Fitting a nanobody to a formaldehyde-activating enzyme

A surface that mixes charged and oily groups poses an awkward problem: a binder must cover the oily parts without leaving buried polar groups unpaired. This site on glutathione-dependent formaldehyde-activating enzyme (GFA), from Pseudomonadota, set arginines and glutamates among aromatic rings and aliphatic side chains. Every structure and binding outcome here was computed from modeled complexes, not measured.

The target sequence: MTILKGSCHCGNIQFEVHTGLRDIVKCNCSLCSRKNALMAQAEPEEFVLVSGEDSLGLYQWNTGVARHYFCKNCGIYTHHWRRSKPCFAYNVACIEGVDKDNITEFTQVDGRSFSVTKED

The starting nanobody: EVQLVESGGGLVQAGGSLRLFCAASGFTVSDYWMAWLRQAPGKRREWVALIEDDGYTHYAKSVKDRFTISRDNAKNTVSLQMNSLKPEDTAIYFCAKAQTAGGLGLASWGQGTQVTVSS

Predicted structure:
Amino acid sequence: MTILKGSCHCGNIQFEVHTGLRDIVKCNCSLCSRKNALMAQAEPEEFVLVSGEDSLGLYQWNTGVARHYFCKNCGIYTHHWRRSKPCFAYNVACIEGVDKDNITEFTQVDGRSFSVTKED
Amino acid sequence: EVQLVESGGGLVQAGGSLRLFCAASGFTVSDYWMAWLRQAPGKRREWVALIEDDGYTHYAKSVKDRFTISRDNAKNTVSLQMNSLKPEDTAIYFCAKAQTAGGLGLASWGQGTQVTVSS
């Protein structure tokens, strides 16, 4: 059983993911282009917020379908909840021991035009 | 102290119905995301239904249109109506408390209630 450990920069937010990295995406919508993050996916029972709930900030925009979470102390975007799927997604850069420069397989999602583009 | 007690399980024929109940104490169910999960013998525990704090509901593909999650604020309970039951729905069913930001990870779990669906 794979358990990934993640955190923000200051350590206030600690989370675990009880699966391997999968379904890694990069979206081009207005918010996603600014956060510039690769996001992996987790089912509701696979995502675990270990500590730091009081340090979490919430941001919602557009239709409000997604709940975006970040650390209020250090500003790092850690994860979001998408009601429409439903699922959690988490920032791969927050995962301990993952070399994000070695991640070559991800799907580019066109949030502006409602299409999905895979990168081979 | 957070406690969750599941009830309403039993033996039922395929095509039948059951209603499960989760009695909660130590917190108000409408302040949190609440979920039902199940575990069949030799299998991982899997989510089947989720109700968000604002009442929005979600269902796993395998139970959609057959199961309904709801809550009763006066009794501080969550229930799961299970219709058109199939033998593959046989499992121990668990009620879970979650936070909106934290998934099911710090969820409190009950002891579970057995549902057995015979053909």

Numbering is sequential along each chain, not an antibody scheme. Initially, the binder's acidic CDR2 loop faced target R67 and R83, its W33 lay against target W81 and F88, and its framework W47 covered target P44, E45 and P86. CDR3 formed hydrogen bonds to target P44, L49 and H79. Each variant was compared with the parent sequence, the best design up to that point.

For this binder, H to W at position 58 with G to E at position 105 was predicted to hinder binding. Binder H58 had rested against target W81, R83 and P86, while G105 grazed target F47 and V48. The variant could not be placed reliably, so its contacts offered no explanation, and it was dropped.

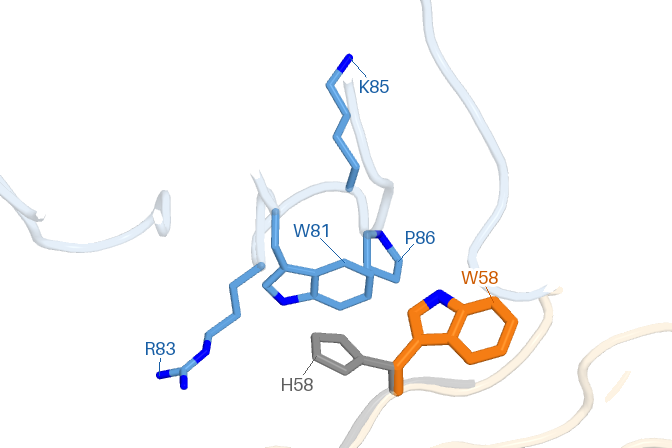
H to W at position 58, laid onto the parent's pose, with the old side chain gray, the new one orange and target W81, R83, K85 and P86 blue. Throughout, dashed lines are the polar contacts of just the one model drawn; some don't hold up in repeat predictions, and the text doesn't count them.

With Q to N at position 99 and G to P at position 103, predicted affinity stayed about flat. Residue 99 shifted from target E53 to L49, and the proline met target F88, but binder W47, G102 and L104 each lost a hydrogen bond. New packing may have offset those losses. The parent sequence stood.

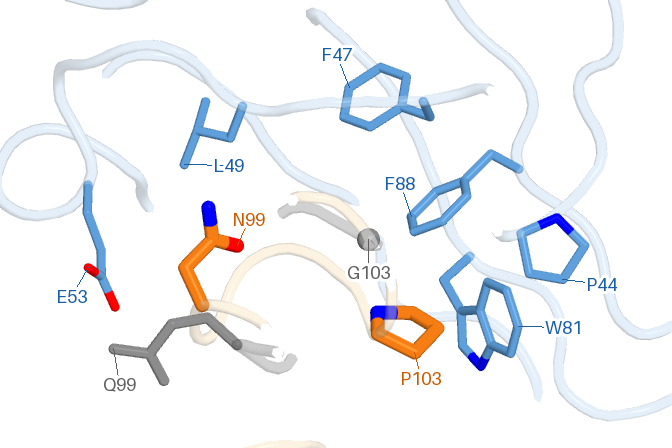
G to P at position 103 and Q to N at position 99, near target L49, E53 and F88.

Introduced together, D to E at position 53, Q to P at position 99 and L to V at position 106 improved predicted affinity. Binder E53 kept the salt bridge to target R67, and V106 settled against target V48, although P99 drew back from target E53 and binder W47 lost a hydrogen bond. Better packing or a stiffer loop may have helped. All three were carried forward.

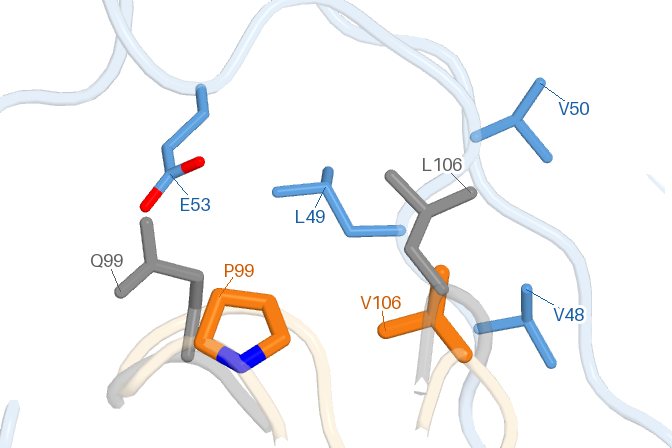
L to V at position 106 and Q to P at position 99, near target V48 and E53.

E to D at position 53 with D to L at position 54 was predicted to hinder binding. These positions lost their salt bridges to target R67 and R83, respectively, and binder E52 also let go of R67. Leaving the arginines with fewer acidic partners probably explained the decline, and the pair was discarded.

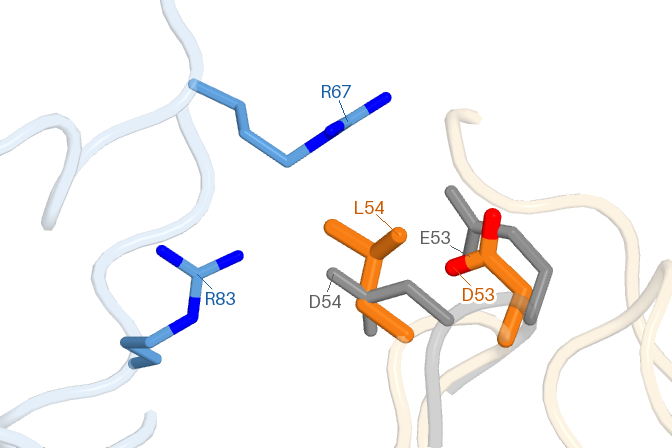
D to L at position 54 and E to D at position 53, beside target R67 and R83.

After L to I at position 50 and T to P at position 100, predicted affinity went up. Residue 50 moved from target W81 to P44, and binder W47 gained hydrogen bonds to target E43 and E45. Like the threonine, P100 only skimmed target R67 and Y69, so any contribution may have come through loop shape. Both joined the parent sequence.

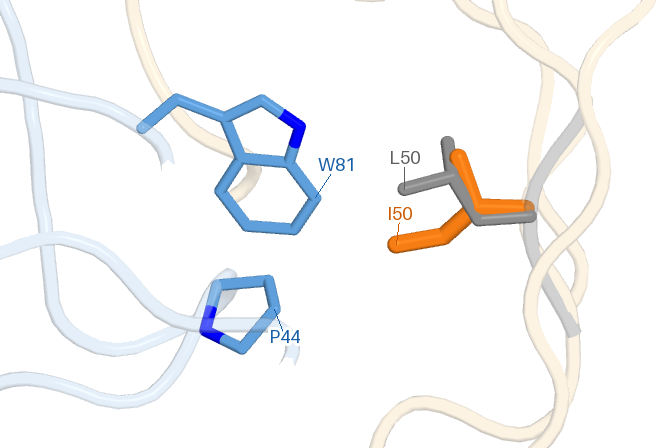
L to I at position 50, with target P44 and W81.

Introducing H to F at position 58 and G to P at position 103 severely compromised predicted affinity. F58 kept histidine's neighbors, and P103 pressed against target F47, V48, L49 and F88. However, binder W47 and A101 lost backbone hydrogen bonds to target E45 and H79, which may have outweighed the added packing. Neither mutation was kept.

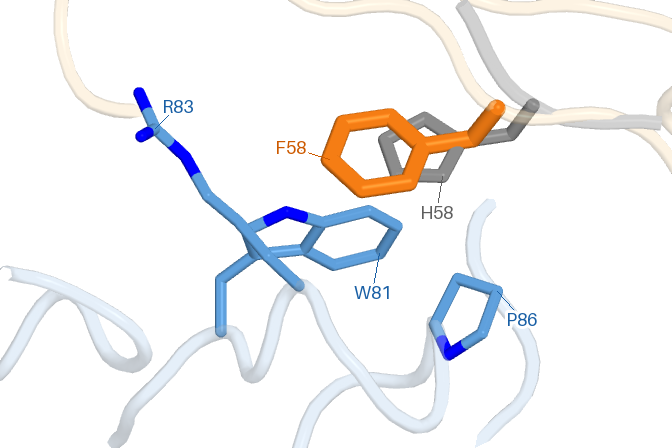
H to F at position 58, with target W81, R83 and P86.

G to I at position 102 with G to F at position 105 was predicted to hinder binding greatly. The glycines had bonded to the main chain of target L49 and F47. Their replacements instead leaned on target L49, E53 and E45, apparently a poor exchange for backbone pairing. The parent sequence remained.

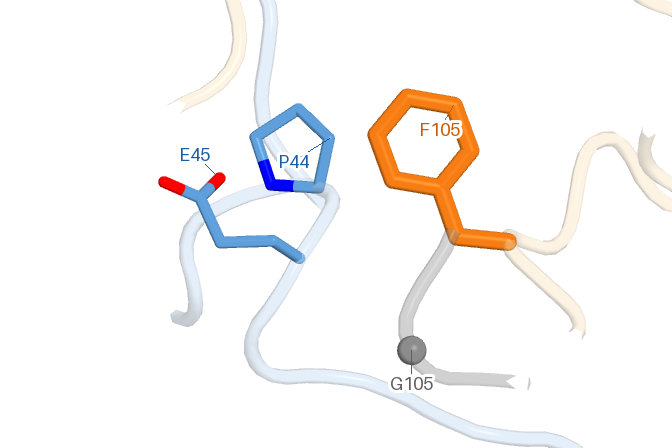
G to F at position 105 near target P44 and E45, with the old binder laid onto the new pose.

With H to S at position 58 and G to A at position 102, predicted affinity rose. Serine kept only target P86 of histidine's partners, while binder I50 reached target W81. A102 preserved the backbone bond to target L49 and added packing there, suggesting that a methyl group fitted without disturbing the pairing. Both were adopted.

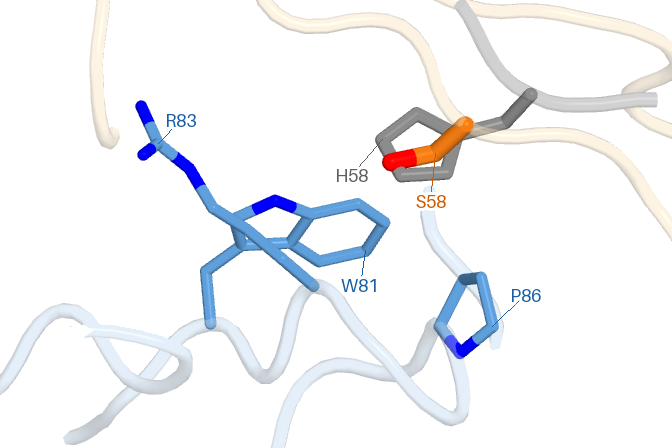
H to S at position 58, with target W81, R83 and P86.

Introduced into the binder, S to I at position 58, P to L at position 99 and A to K at position 102 roughly conserved predicted affinity. I58 reached target W81 and R83, and K102 formed a salt bridge with target E53, which L99 only brushed. Binder E52 lost its bridge to target R67, perhaps canceling those gains. None was retained.

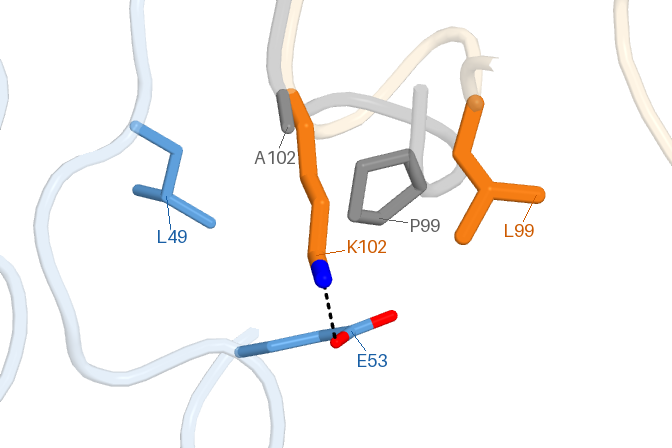
A to K at position 102 and P to L at position 99, near target L49 and E53.

D to S at position 54 with Y to F at position 56 was predicted to be binding-neutral. Serine gave up a salt bridge to target R83, while phenylalanine lay against that arginine as tyrosine had. This bridge and the tyrosine hydroxyl seemed dispensable, but the parent sequence stayed.

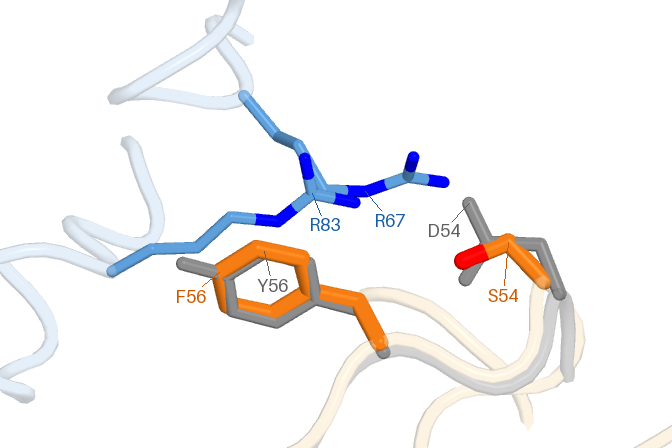
Y to F at position 56 and D to S at position 54, beside target R67 and R83.

With A to L at position 101 and G to R at position 105, predicted affinity fell sharply. L101 spread across target E53, L56 and Y69, and R105 reached target H18 and V48. The old backbone hydrogen bonds to target H79 and F47 both disappeared, plausibly because the larger side chains displaced the loop. The variant was set aside.

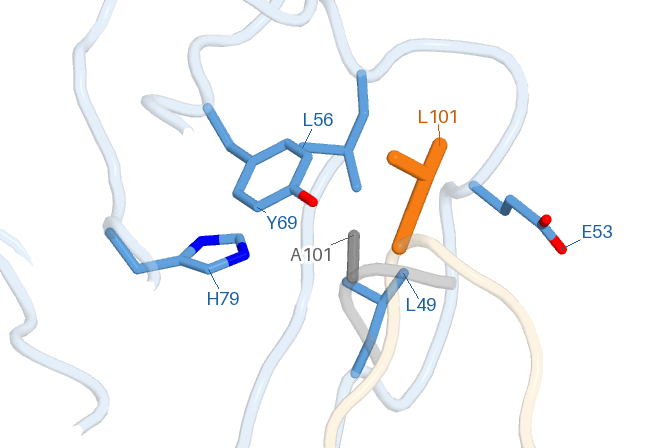
A to L at position 101, among target E53, L56, Y69 and H79.

Together, D to Y at position 54, S to W at position 58 and G to L at position 105 badly compromised predicted affinity. Y54 bonded to target R67, and W58 and L105 touched more of the target. Yet target R83 lost its salt bridges to binder positions 52 and 54, and target F47 lost its backbone partner. Those losses probably dominated, and nothing was kept.

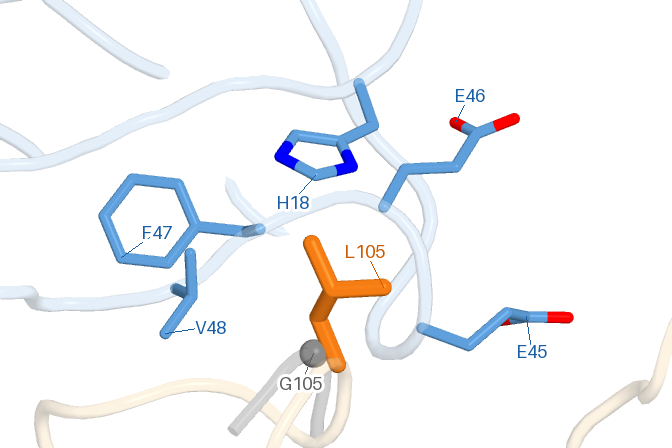
G to L at position 105, near target H18, E45, F47 and V48.

For this binder, E to D at position 53 with A to W at position 101 was predicted to hinder binding. The bridge to target R67 and the backbone bond to target H79 survived, and tryptophan added contacts with target L49, E53 and L56. The contacts did not explain the decline. The parent sequence held.

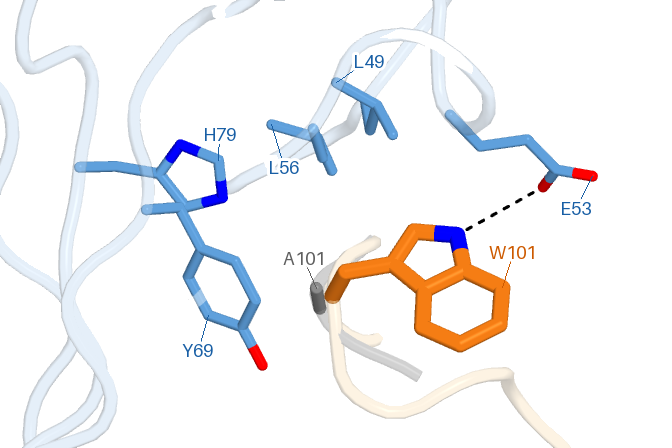
A to W at position 101, among target L49, E53, L56, Y69 and H79.

After A to G at position 101 and V to G at position 106, predicted affinity went up. Packing against target Y69 and V48 fell away, but G101 still bonded to target H79, and binder G105 gained a backbone bond to target P44. The glycines may have let the loop's main chain settle more closely. Both were carried forward.

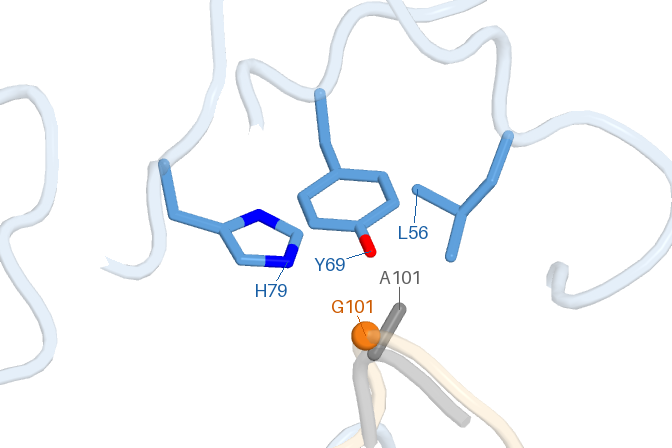
A to G at position 101, with target L56, Y69 and H79.

Introducing Y to D at position 56 and S to A at position 58 left predicted affinity about the same. A58 exchanged target P86 for W81 and R83. D56 formed a salt bridge to target R83 while binder E52 and D54 lost theirs, suggesting that the arginine had merely changed partners. Neither mutation was adopted.

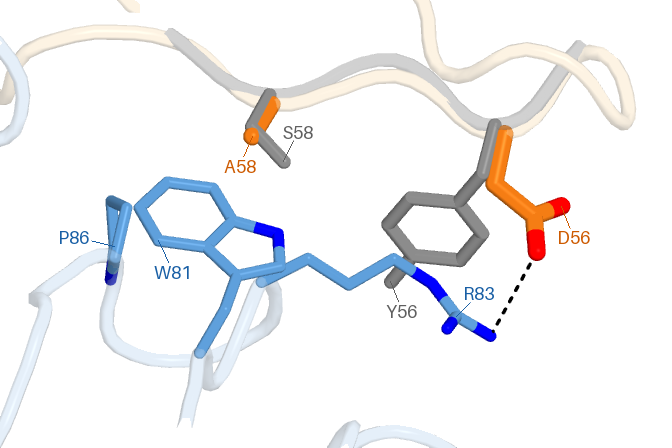
S to A at position 58 and Y to D at position 56, near target W81, R83 and P86.

Y to M at position 59 with G to E at position 101 was predicted to hinder binding. Position 59 hardly met target P86 in either form. E101 kept the bond to target H79 and touched target L56 and Y69, but brought its negative charge close to target E53, so repulsion likely contributed. The pair was dropped.

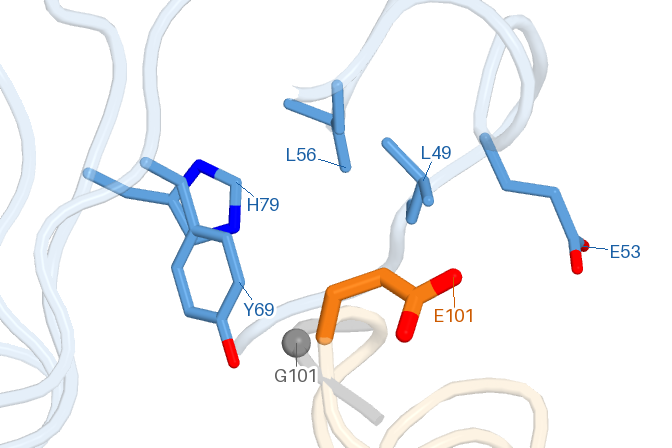
G to E at position 101, among target E53, L56, Y69 and H79.

With G to V at position 103 and L to I at position 104, predicted affinity dropped steeply. V103 pressed on target P44 and F88, and residue 104 switched its backbone bond from target P44 to L49. Binder W47 also lost its hydrogen bonds to target E43 and E45, suggesting a disturbance that reached the framework. The parent sequence stood.

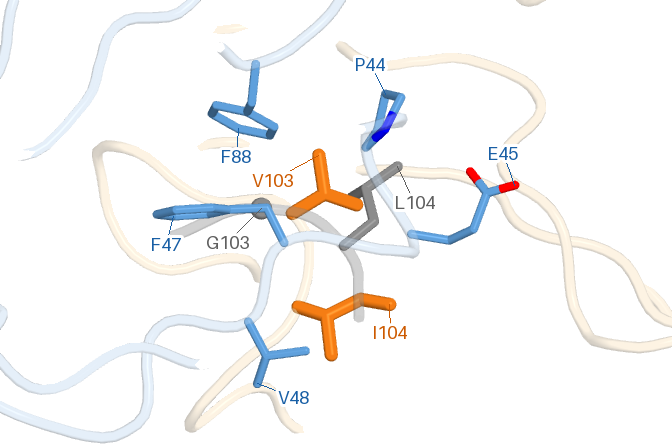
L to I at position 104 and G to V at position 103, near target P44, E45, V48 and F88.

Introduced into the binder, D to E at position 54 and G to V at position 105 roughly conserved predicted affinity. E54 maintained the bridges to target R67 and R83 and bonded to target Q60. V105 lost the backbone bond to target P44 but kept the one to F47 and gained packing around it, which may explain why it was tolerated. Neither was carried forward.

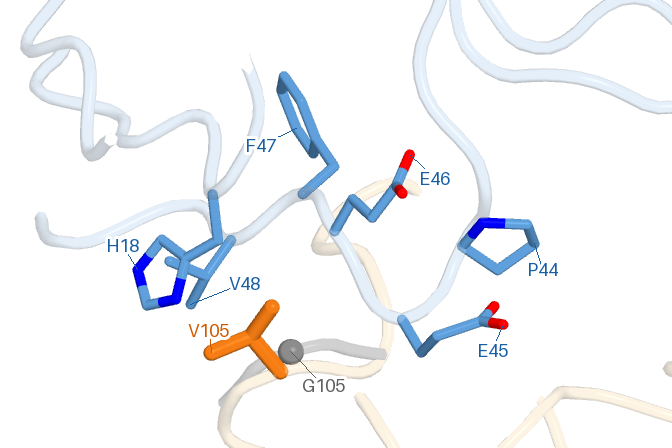
G to V at position 105, near target H18, P44, E45, F47 and V48.

The best design overall was the variant that introduced G101 and G106, having inherited I50, E53, S58, P99, P100 and A102. It was predicted to bind far better than the starting nanobody, with a confidently modeled interface.

Its sequence: EVQLVESGGGLVQAGGSLRLFCAASGFTVSDYWMAWLRQAPGKRREWVAIIEEDGYTSYAKSVKDRFTISRDNAKNTVSLQMNSLKPEDTAIYFCAKAPPGAGLGGASWGQGTQVTVSS

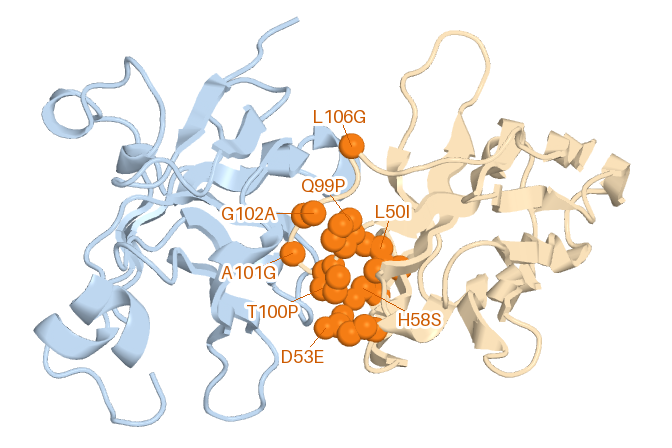
The final complex, with the target pale blue, the binder pale orange and side chains that differ from the start as orange spheres.

The predictions favored a CDR3 that met this target with its backbone: binder G101 bonded to target H79, A102 to target L49, L104 to target P44, and G105 to target P44 and F47. Glycine suited positions 101, 103 and 105, and alanine suited 102. Variants with large side chains at 101 or 105 all fared worse, although valine at 105 was tolerated. Because mutations always came in groups, these individual preferences remained inferences.

Elsewhere, the predictions favored acidic binder residues at 52 to 54 facing target R67 and R83, with some latitude at 54, and a small residue such as serine over an aromatic ring at 58. Binder W33 and W47, never varied, joined I50 in covering target P44, W81, P86 and F88. The main things to avoid were stripping several salt bridges at once, placing an acid beside target E53, and adding bulk at the expense of CDR3's backbone hydrogen bonds.